Substitutions in a minibinder against a DUF718 domain-containing protein

The target was a DUF718 domain-containing protein from Pseudomonadota.

Target sequence: MSKYISTVRFLVKDGAGDEFVARHEANFHVAEVAQSFIVKTGERTFAFVAIFDSEQRLIDARPKMIASLDSVRDLLEEISPELGVTDPASGPIVFER

Starting minibinder sequence: FAGLSREERRRLRRILKEIREPLHRRLEQIEFYGGPVTEEGEREAREIKRILRILNRIDQALQ

Predicted starting complex, target first:
Amino acid sequence: MSKYISTVRFLVKDGAGDEFVARHEANFHVAEVAQSFIVKTGERTFAFVAIFDSEQRLIDARPKMIASLDSVRDLLEEISPELGVTDPASGPIVFER
Amino acid sequence: FAGLSREERRRLRRILKEIREPLHRRLEQIEFYGGPVTEEGEREAREIKRILRILNRIDQALQ
Repeated sequence: MSKYISTVRFLVKDGAGDEFVARHEANFHVAEVAQSFIVKTGERTFAFVAIFDSEQRLIDARPKMIASLDSVRDLLEEISPELGVTDPASGPIVFER
Repeated sequence: FAGLSREERRRLRRILKEIREPLHRRLEQIEFYGGPVTEEGEREAREIKRILRILNRIDQALQ
């Protein structure tokens, strides 16, 4: 079974970056995730990255990951009307060195 | 949206945001953080995305 990766981009309200990271750290408790990261990509832009040992682990984790999103939702700005506050991308890992 | 006042445009944009919120919440339940969905979920997600694109076009016209 292929490992699976999930990425989500966020736009954080002006001045809220430190609080965004602190709340994520305090509230993200998802045993199904093999490894995860918060990446600062700009002044107000962040990316969440999570690696799962399988697709099923991501499926099982989704409710808890949504709960974690809910804990920071008030710090987020709408990226676009179509996306809302999250810009997700995920898929099987097809190359790993 | 000829003929609407600036206040009427702002009001409509707030209503559109309220309509989009439950659609985004449902999309999160189906495919948030990416990943696989059932065939039924995939169909629902496509319909939701189509609706969101329409709402976005209306929102852009109100700016």

All structures and effects described here came from computation, and none was measured in an experiment.

The first mutant carried E28→H in helix 1 of the binder, where the glutamate formed a salt bridge with target R73. It was predicted to bind far more weakly than the starting sequence, which remained the working design. No reliable bound structure emerged. Histidine is shorter than glutamate and usually neutral, so loss of the charge pairing was the likely cause.

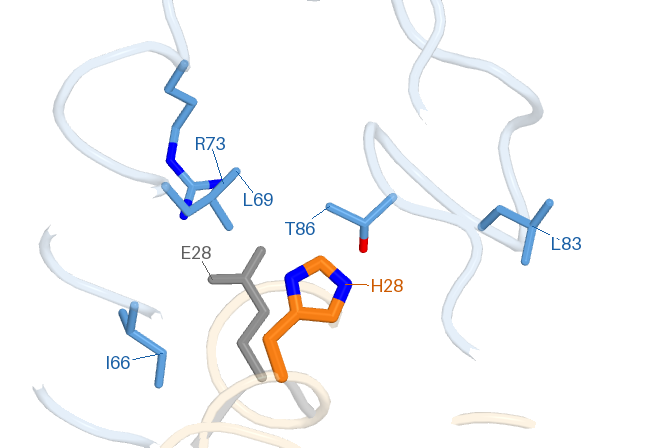
E28→H laid onto the earlier design's pose, with the old side chain in gray, the new one in orange and target I66, L69, R73, L83 and T86 in blue. Here and below, any dashes link polar atoms that lie close in one sampled model; the discussion ignores those that don't recur across predictions.

In the loop between the binder's helices, G35→P replaced a glycine whose backbone hydrogen-bonded to target S90. Predicted binding was essentially unchanged, and the mutant was set aside. The proline lay against target Y4 and E55, and its backbone bonded to R62 instead of S90. The contacts gained and lost may have roughly cancelled.

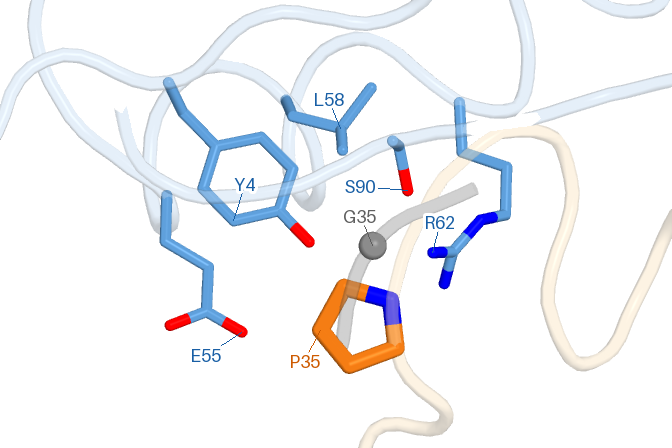
G35→P with target Y4, E55, L58, R62 and S90.

Y33→A + G35→P combined that proline with a second loop substitution. Binder Y33 had rested against target V8, F48 and M65, hydrogen-bonding to the M65 backbone and, through its own backbone, to S6. The pair was predicted to strengthen binding and became the working design. A33 kept only the bond to S6, while P35 again met Y4, E55 and R62. Since proline alone had been neutral, the gain required the alanine, by itself or in concert with proline. Perhaps the loop settled more easily without a bulky ring, despite the contacts that ring had made.

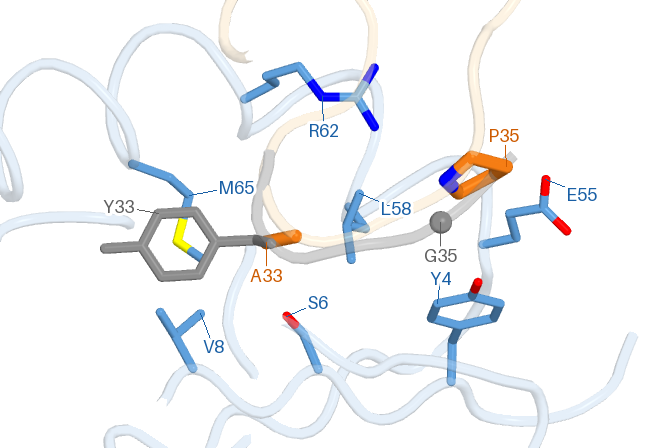
Y33→A + G35→P with target Y4, S6, V8, E55, R62 and M65.

R25→Y removed a helix 1 arginine that lay against target R73, close to its like charge. The mutant was predicted to bind more weakly and was not kept. Tyrosine preserved the contact with R73 and added a hydrogen bond to target D70, while binder H24 gained bonds to the backbone of target L83 and G84. These apparently favorable changes did not explain the result.

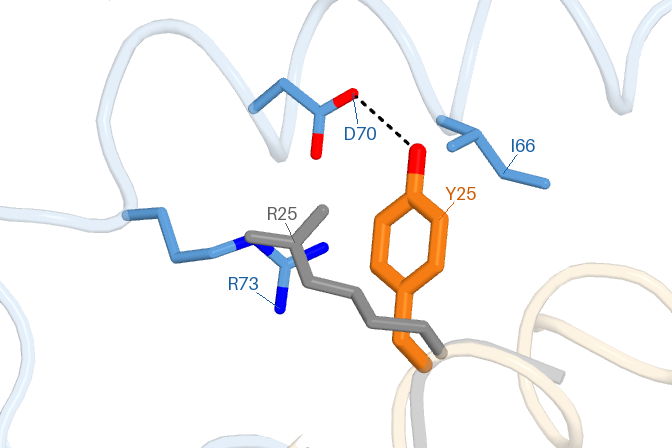
R25→Y beside target I66, D70 and R73.

In helix 2, Q60→R altered a binder residue with no persistent target contact. The predicted stability of the complex stayed about the same, and glutamine was retained. Arginine found no lasting partner either, which suggested that the position contributed little to recognition.

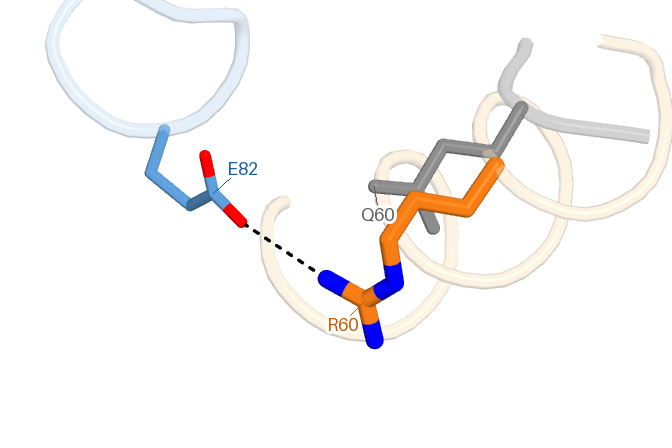
Q60→R shown with target E82.

F32→Y added a hydroxyl to a binder loop residue that sat among target V8, R62, M65, I66, L69 and T86 and made a backbone hydrogen bond to R62. The substitution was predicted to stabilize the complex and was carried forward. Tyrosine kept the backbone bond and the nonpolar contacts with V8, M65, I66 and L69, but no longer leaned on R62 or T86. The ring evidently still suited this hydrophobic patch, although no new hydrogen bond accounted for the gain.

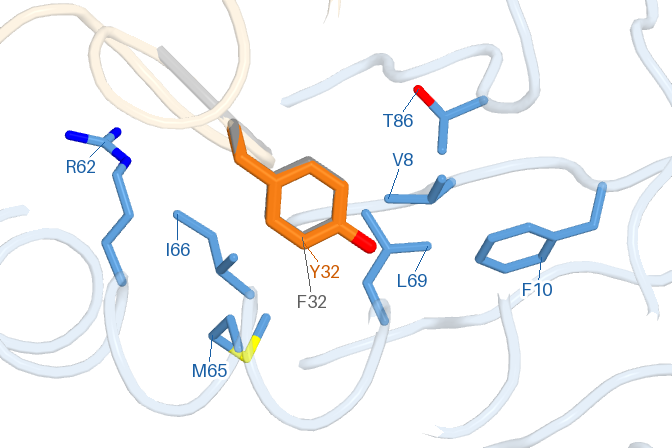
F32→Y among target V8, F10, R62, M65, I66, L69 and T86.

N56→A shortened a helix 2 side chain that touched P81 and E82 in a target loop. This mutant was predicted to bind more tightly and became the working design. Alanine kept both contacts, binder R20 gained a hydrogen bond to the P81 backbone, and binder D59 came to rest against P81. A smaller side chain probably allowed a closer approach, and alanine's preference for helices may also have helped.

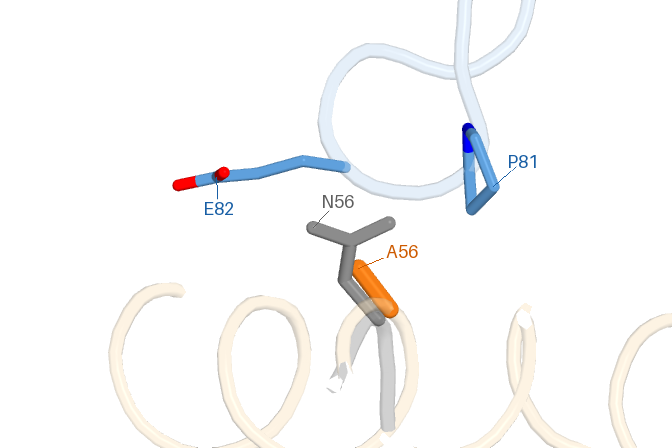
N56→A next to target P81 and E82.

E28→A + E31→R removed two acidic groups from the binder. E28 had paired with target R73 while lying near the like charge of D70, and E31, in the loop, had only grazed target R62. Together the substitutions were predicted to weaken binding greatly, and neither was kept. The mutant could not be placed on the target with confidence. Loss of the salt bridge would fit the result for E28→H, but the share due to R31 could not be separated.

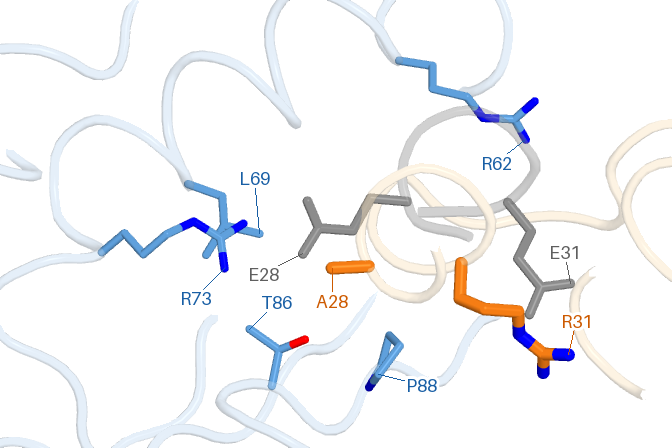
E28→A + E31→R with target R62, L69, R73, T86 and P88.

Q29→S + A33→F changed a helix 1 glutamine that lightly brushed target R62 and I66, along with the loop alanine whose backbone bonded to target S6. A large destabilization of the complex was predicted, so the working design stood. S29 remained marginal, whereas F33 contacted target S6, V8, F48, L58 and M65 and made backbone bonds to S6 and S90. Binder Y32 and G34 also gained contacts. As with Y33, an aromatic ring here touched more of the target in a design that fared worse, which hinted at crowding or strain, although S29 may have contributed.

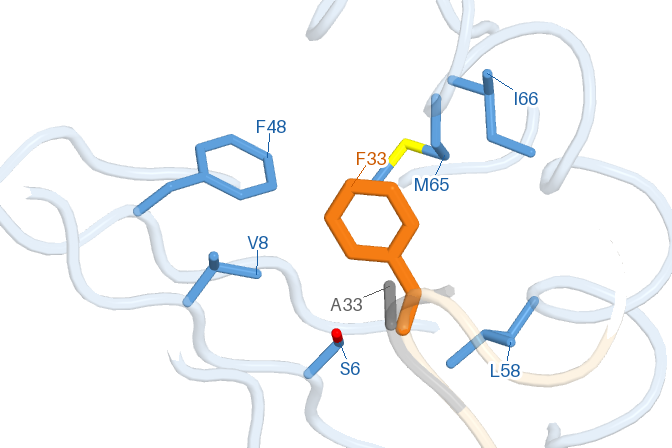
A33→F among target S6, V8, F48, L58, M65 and I66.

R25→E reversed the charge of the binder arginine that lay alongside target R73. It was predicted to weaken binding and was discarded. Although glutamate could in principle pair with R73, it made no lasting contact with the target. With tyrosine also unfavorable here, the neighboring positive charges seemed to cost less than whatever arginine supplied.

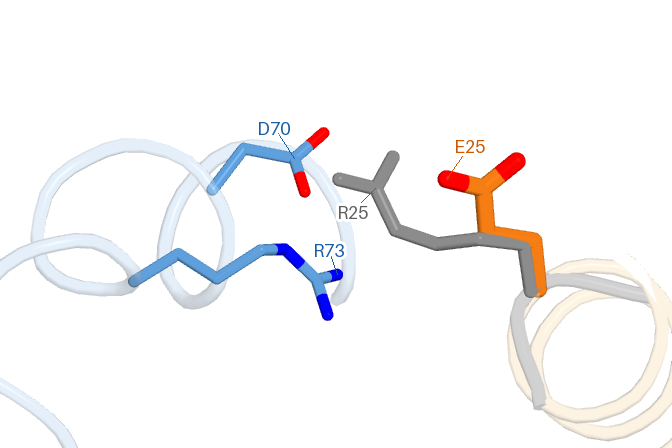
R25→E with target D70 and R73.

I30→W + P35→Y put large rings at the end of helix 1 and in the loop. Both original residues had made backbone hydrogen bonds to target R62, and the proline had also touched Y4 and E55. The mutant was predicted to bind much more weakly and was dropped. W30 had no stable partner, Y35 merely lay against R62, and the backbone bonds from binder Y32 to target R62 and from binder A33 to target S6 disappeared. One or both rings probably displaced the loop, a loss that new contacts at binder H24 and R25 did not offset.

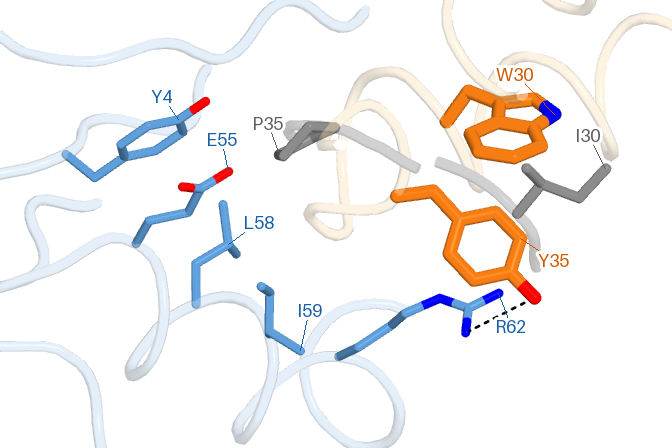
I30→W + P35→Y with target Y4, E55, L58, I59 and R62.

R20→F replaced a helix 1 arginine that formed a salt bridge with target E78, lay against P81 and hydrogen-bonded to its backbone. The substitution was predicted to destabilize the complex severely, and arginine stayed. Phenylalanine kept only the nonpolar contact with P81, and binder A56 and D59 lost touch with that residue, though binder H24 gained a bond to the backbone of target G84. The arginine's polar interactions appeared to help hold both helices against this target loop.

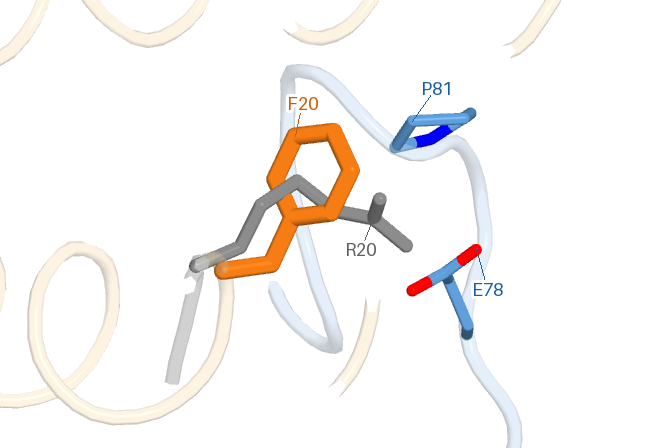
R20→F beside target E78 and P81.

E28→R + G34→I altered the binder's partner for target R73 and a loop glycine that only skimmed target Y4, L58, R62 and S90. Binding was predicted to be far weaker, and the pair was rejected. No dependable model of the complex was obtained. Arginine would turn attraction to R73 into repulsion, and a branched isoleucine might not fit the space or backbone angles available to glycine, so either could have been responsible.

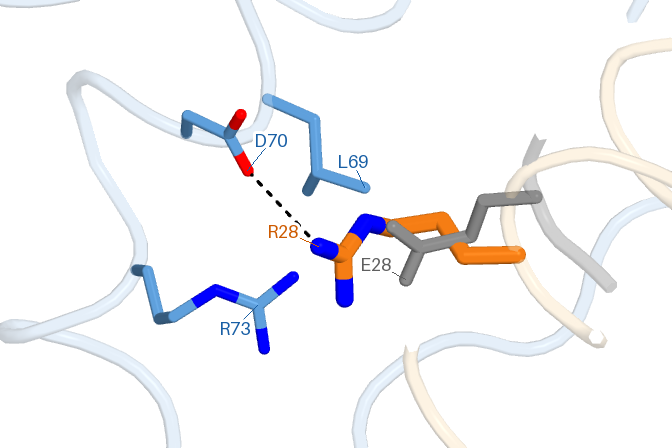
E28→R with target L69, D70 and R73.

A56→L enlarged the helix 2 residue that contacted target P81 and E82. The mutant was predicted to bind far more weakly, leaving alanine in place. Leucine touched only P81. Binder R20 lost its hydrogen bond to that residue, binder D59 lost contact with it, and binder R53 no longer rested on target E82. Since alanine had also outperformed asparagine, larger side chains here probably acted as a wedge between the two proteins.

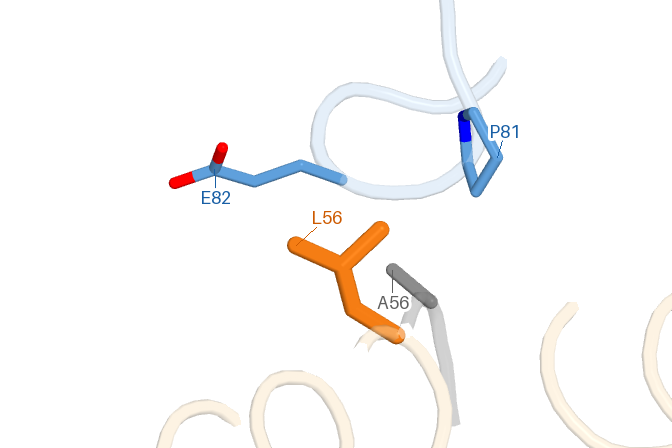
A56→L next to target P81 and E82.

P35→K exchanged the loop proline, which met target Y4 and E55 and bonded through its backbone to R62, for a flexible cation. This was predicted to weaken binding sharply and was not adopted. The bound arrangement was too uncertain to show whether lysine reached E55. The loop may have depended on the compact shape or the backbone restraint of proline.

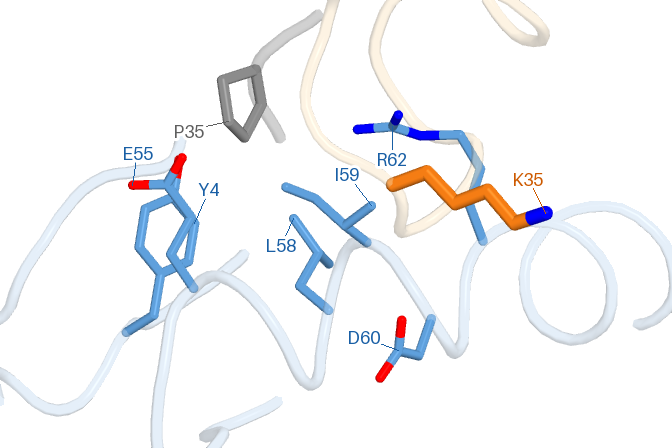
P35→K laid onto the earlier design's pose, with target Y4, E55, L58, I59, D60 and R62.

R20→K + Q29→M changed two residues of helix 1, the arginine that engaged target E78 and P81 and the glutamine at the fringe of target R62 and I66. The combination was predicted to destabilize the complex greatly and was set aside. Lysine preserved the salt bridge and the hydrogen bond but no longer lay against P81, while M29 stayed peripheral. Binder H24 lost its bond to the P81 backbone and binder D59 came near the like charge of E78, although binder R25 gained a salt bridge with target D70. Positive charge alone may have been insufficient at position 20, but an effect of methionine could not be excluded.

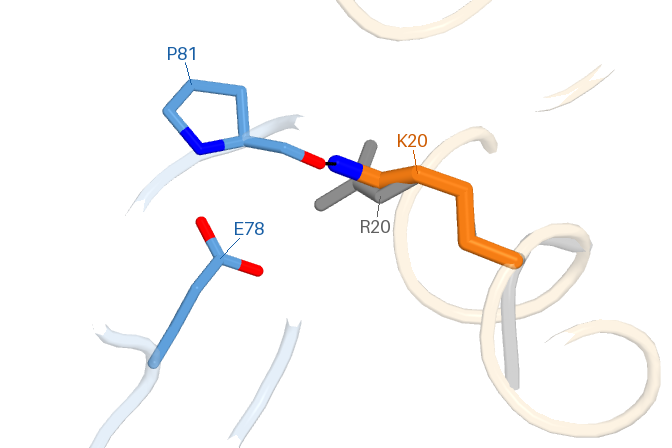
R20→K beside target E78 and P81.

P35→G restored the starting residue in the binder loop, removing the ring that touched target Y4 and E55. The mutant was predicted to bind more weakly, so proline was retained. Glycine kept the backbone bond to target R62 but lost both ring contacts, and probably left the loop more mobile. Proline had made no clear difference in the starting sequence, so its value seemed to depend on the other substitutions, plausibly the nearby A33.

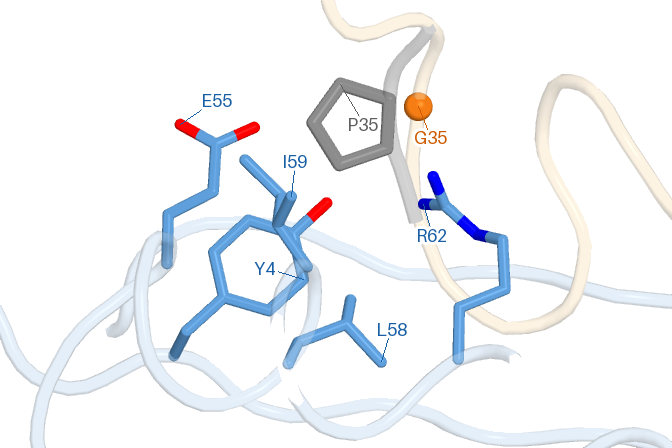
P35→G with target Y4, E55, L58, I59 and R62.

I30→E + L52→A replaced a hydrophobic side chain in each binder helix. I30 had bonded through its backbone to target R62, and L52 had scarcely reached target E82. The substitutions were predicted to weaken binding drastically, and neither was carried forward. E30 only grazed R62, A52 had no steady partner, and binder R20, Y32 and A33 lost their hydrogen bonds to target P81, R62 and S6, respectively. New contacts at binder K17, H24 and E28 did not compensate. Because the old side chains had little direct role at the interface, one or both may have supported the binder's own fold.

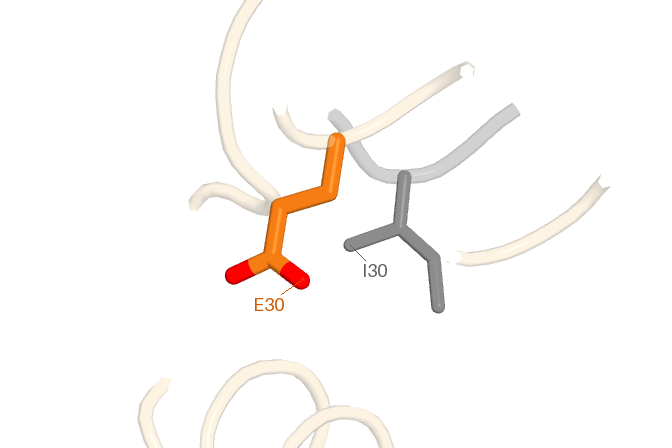
I30→E, with no target residue near enough to be drawn.

H24→R lengthened a helix 1 residue that hydrogen-bonded to the backbone of target P81 and lay against L83 and G84. The mutant was predicted to bind much more weakly, and histidine was kept. Arginine preserved those contacts and added bonds to the backbone of target E82 and L83, but binder R20 lost both its hydrogen bond and its packing with P81. The two arginines, a helical turn apart, may have competed for the same target loop.

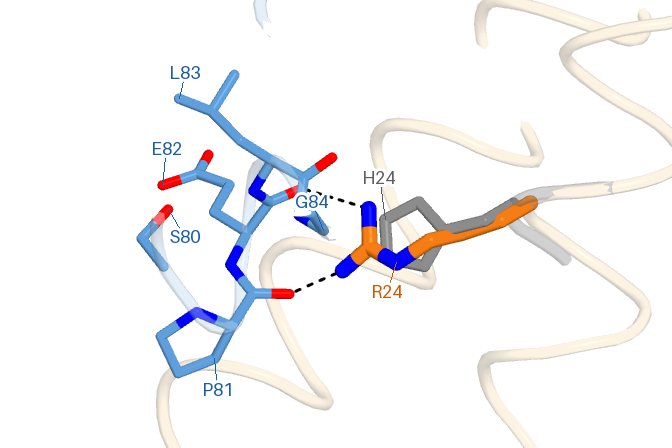
H24→R along target S80, P81, E82, L83 and G84.

The best design of the series carried F32→Y + Y33→A + G35→P + N56→A. It was predicted to bind far more tightly than the starting sequence, and its interface was modelled with confidence.

Final minibinder sequence: FAGLSREERRRLRRILKEIREPLHRRLEQIEYAGPPVTEEGEREAREIKRILRILARIDQALQ

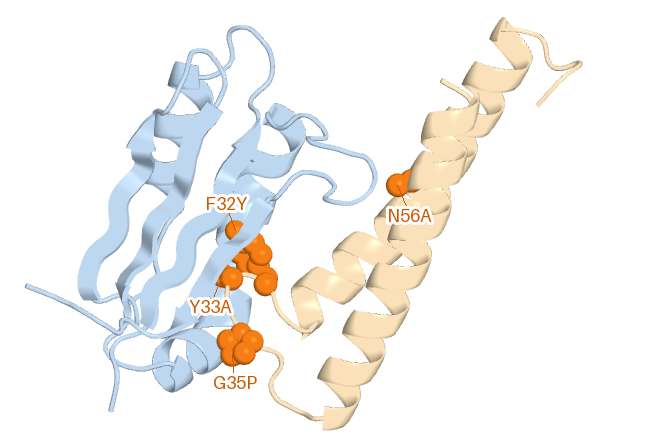
The whole final complex, with the target in pale blue, the binder in pale orange and the side chains that differ from the start as orange spheres.

The predictions favored a binder that engaged three parts of this target. At the target's strands and adjoining helices, they favored a binder loop with tyrosine at 32 against V8, M65, I66 and L69, a small alanine at 33, and proline at 35 against Y4 and E55, with backbone hydrogen bonds to target R62 and S6 intact. At the target loop from E78 to G84, they favored binder arginine at 20, histidine at 24 and a side chain as small as alanine at 56. At target R73, they favored binder glutamate at 28 for the salt bridge and, for less evident reasons, arginine at 25.

The changes to avoid, according to the same predictions, were loss of the acid at binder position 28, replacement of R20 or H24, bulk at 56 and lysine at 35. Aromatic rings at 33 or 35 and replacements of I30, G34 or L52 were also suspect, though that evidence came from paired substitutions. Additional contacts were a poor guide on their own, particularly when they came at the expense of hydrogen bonds made by neighboring residues.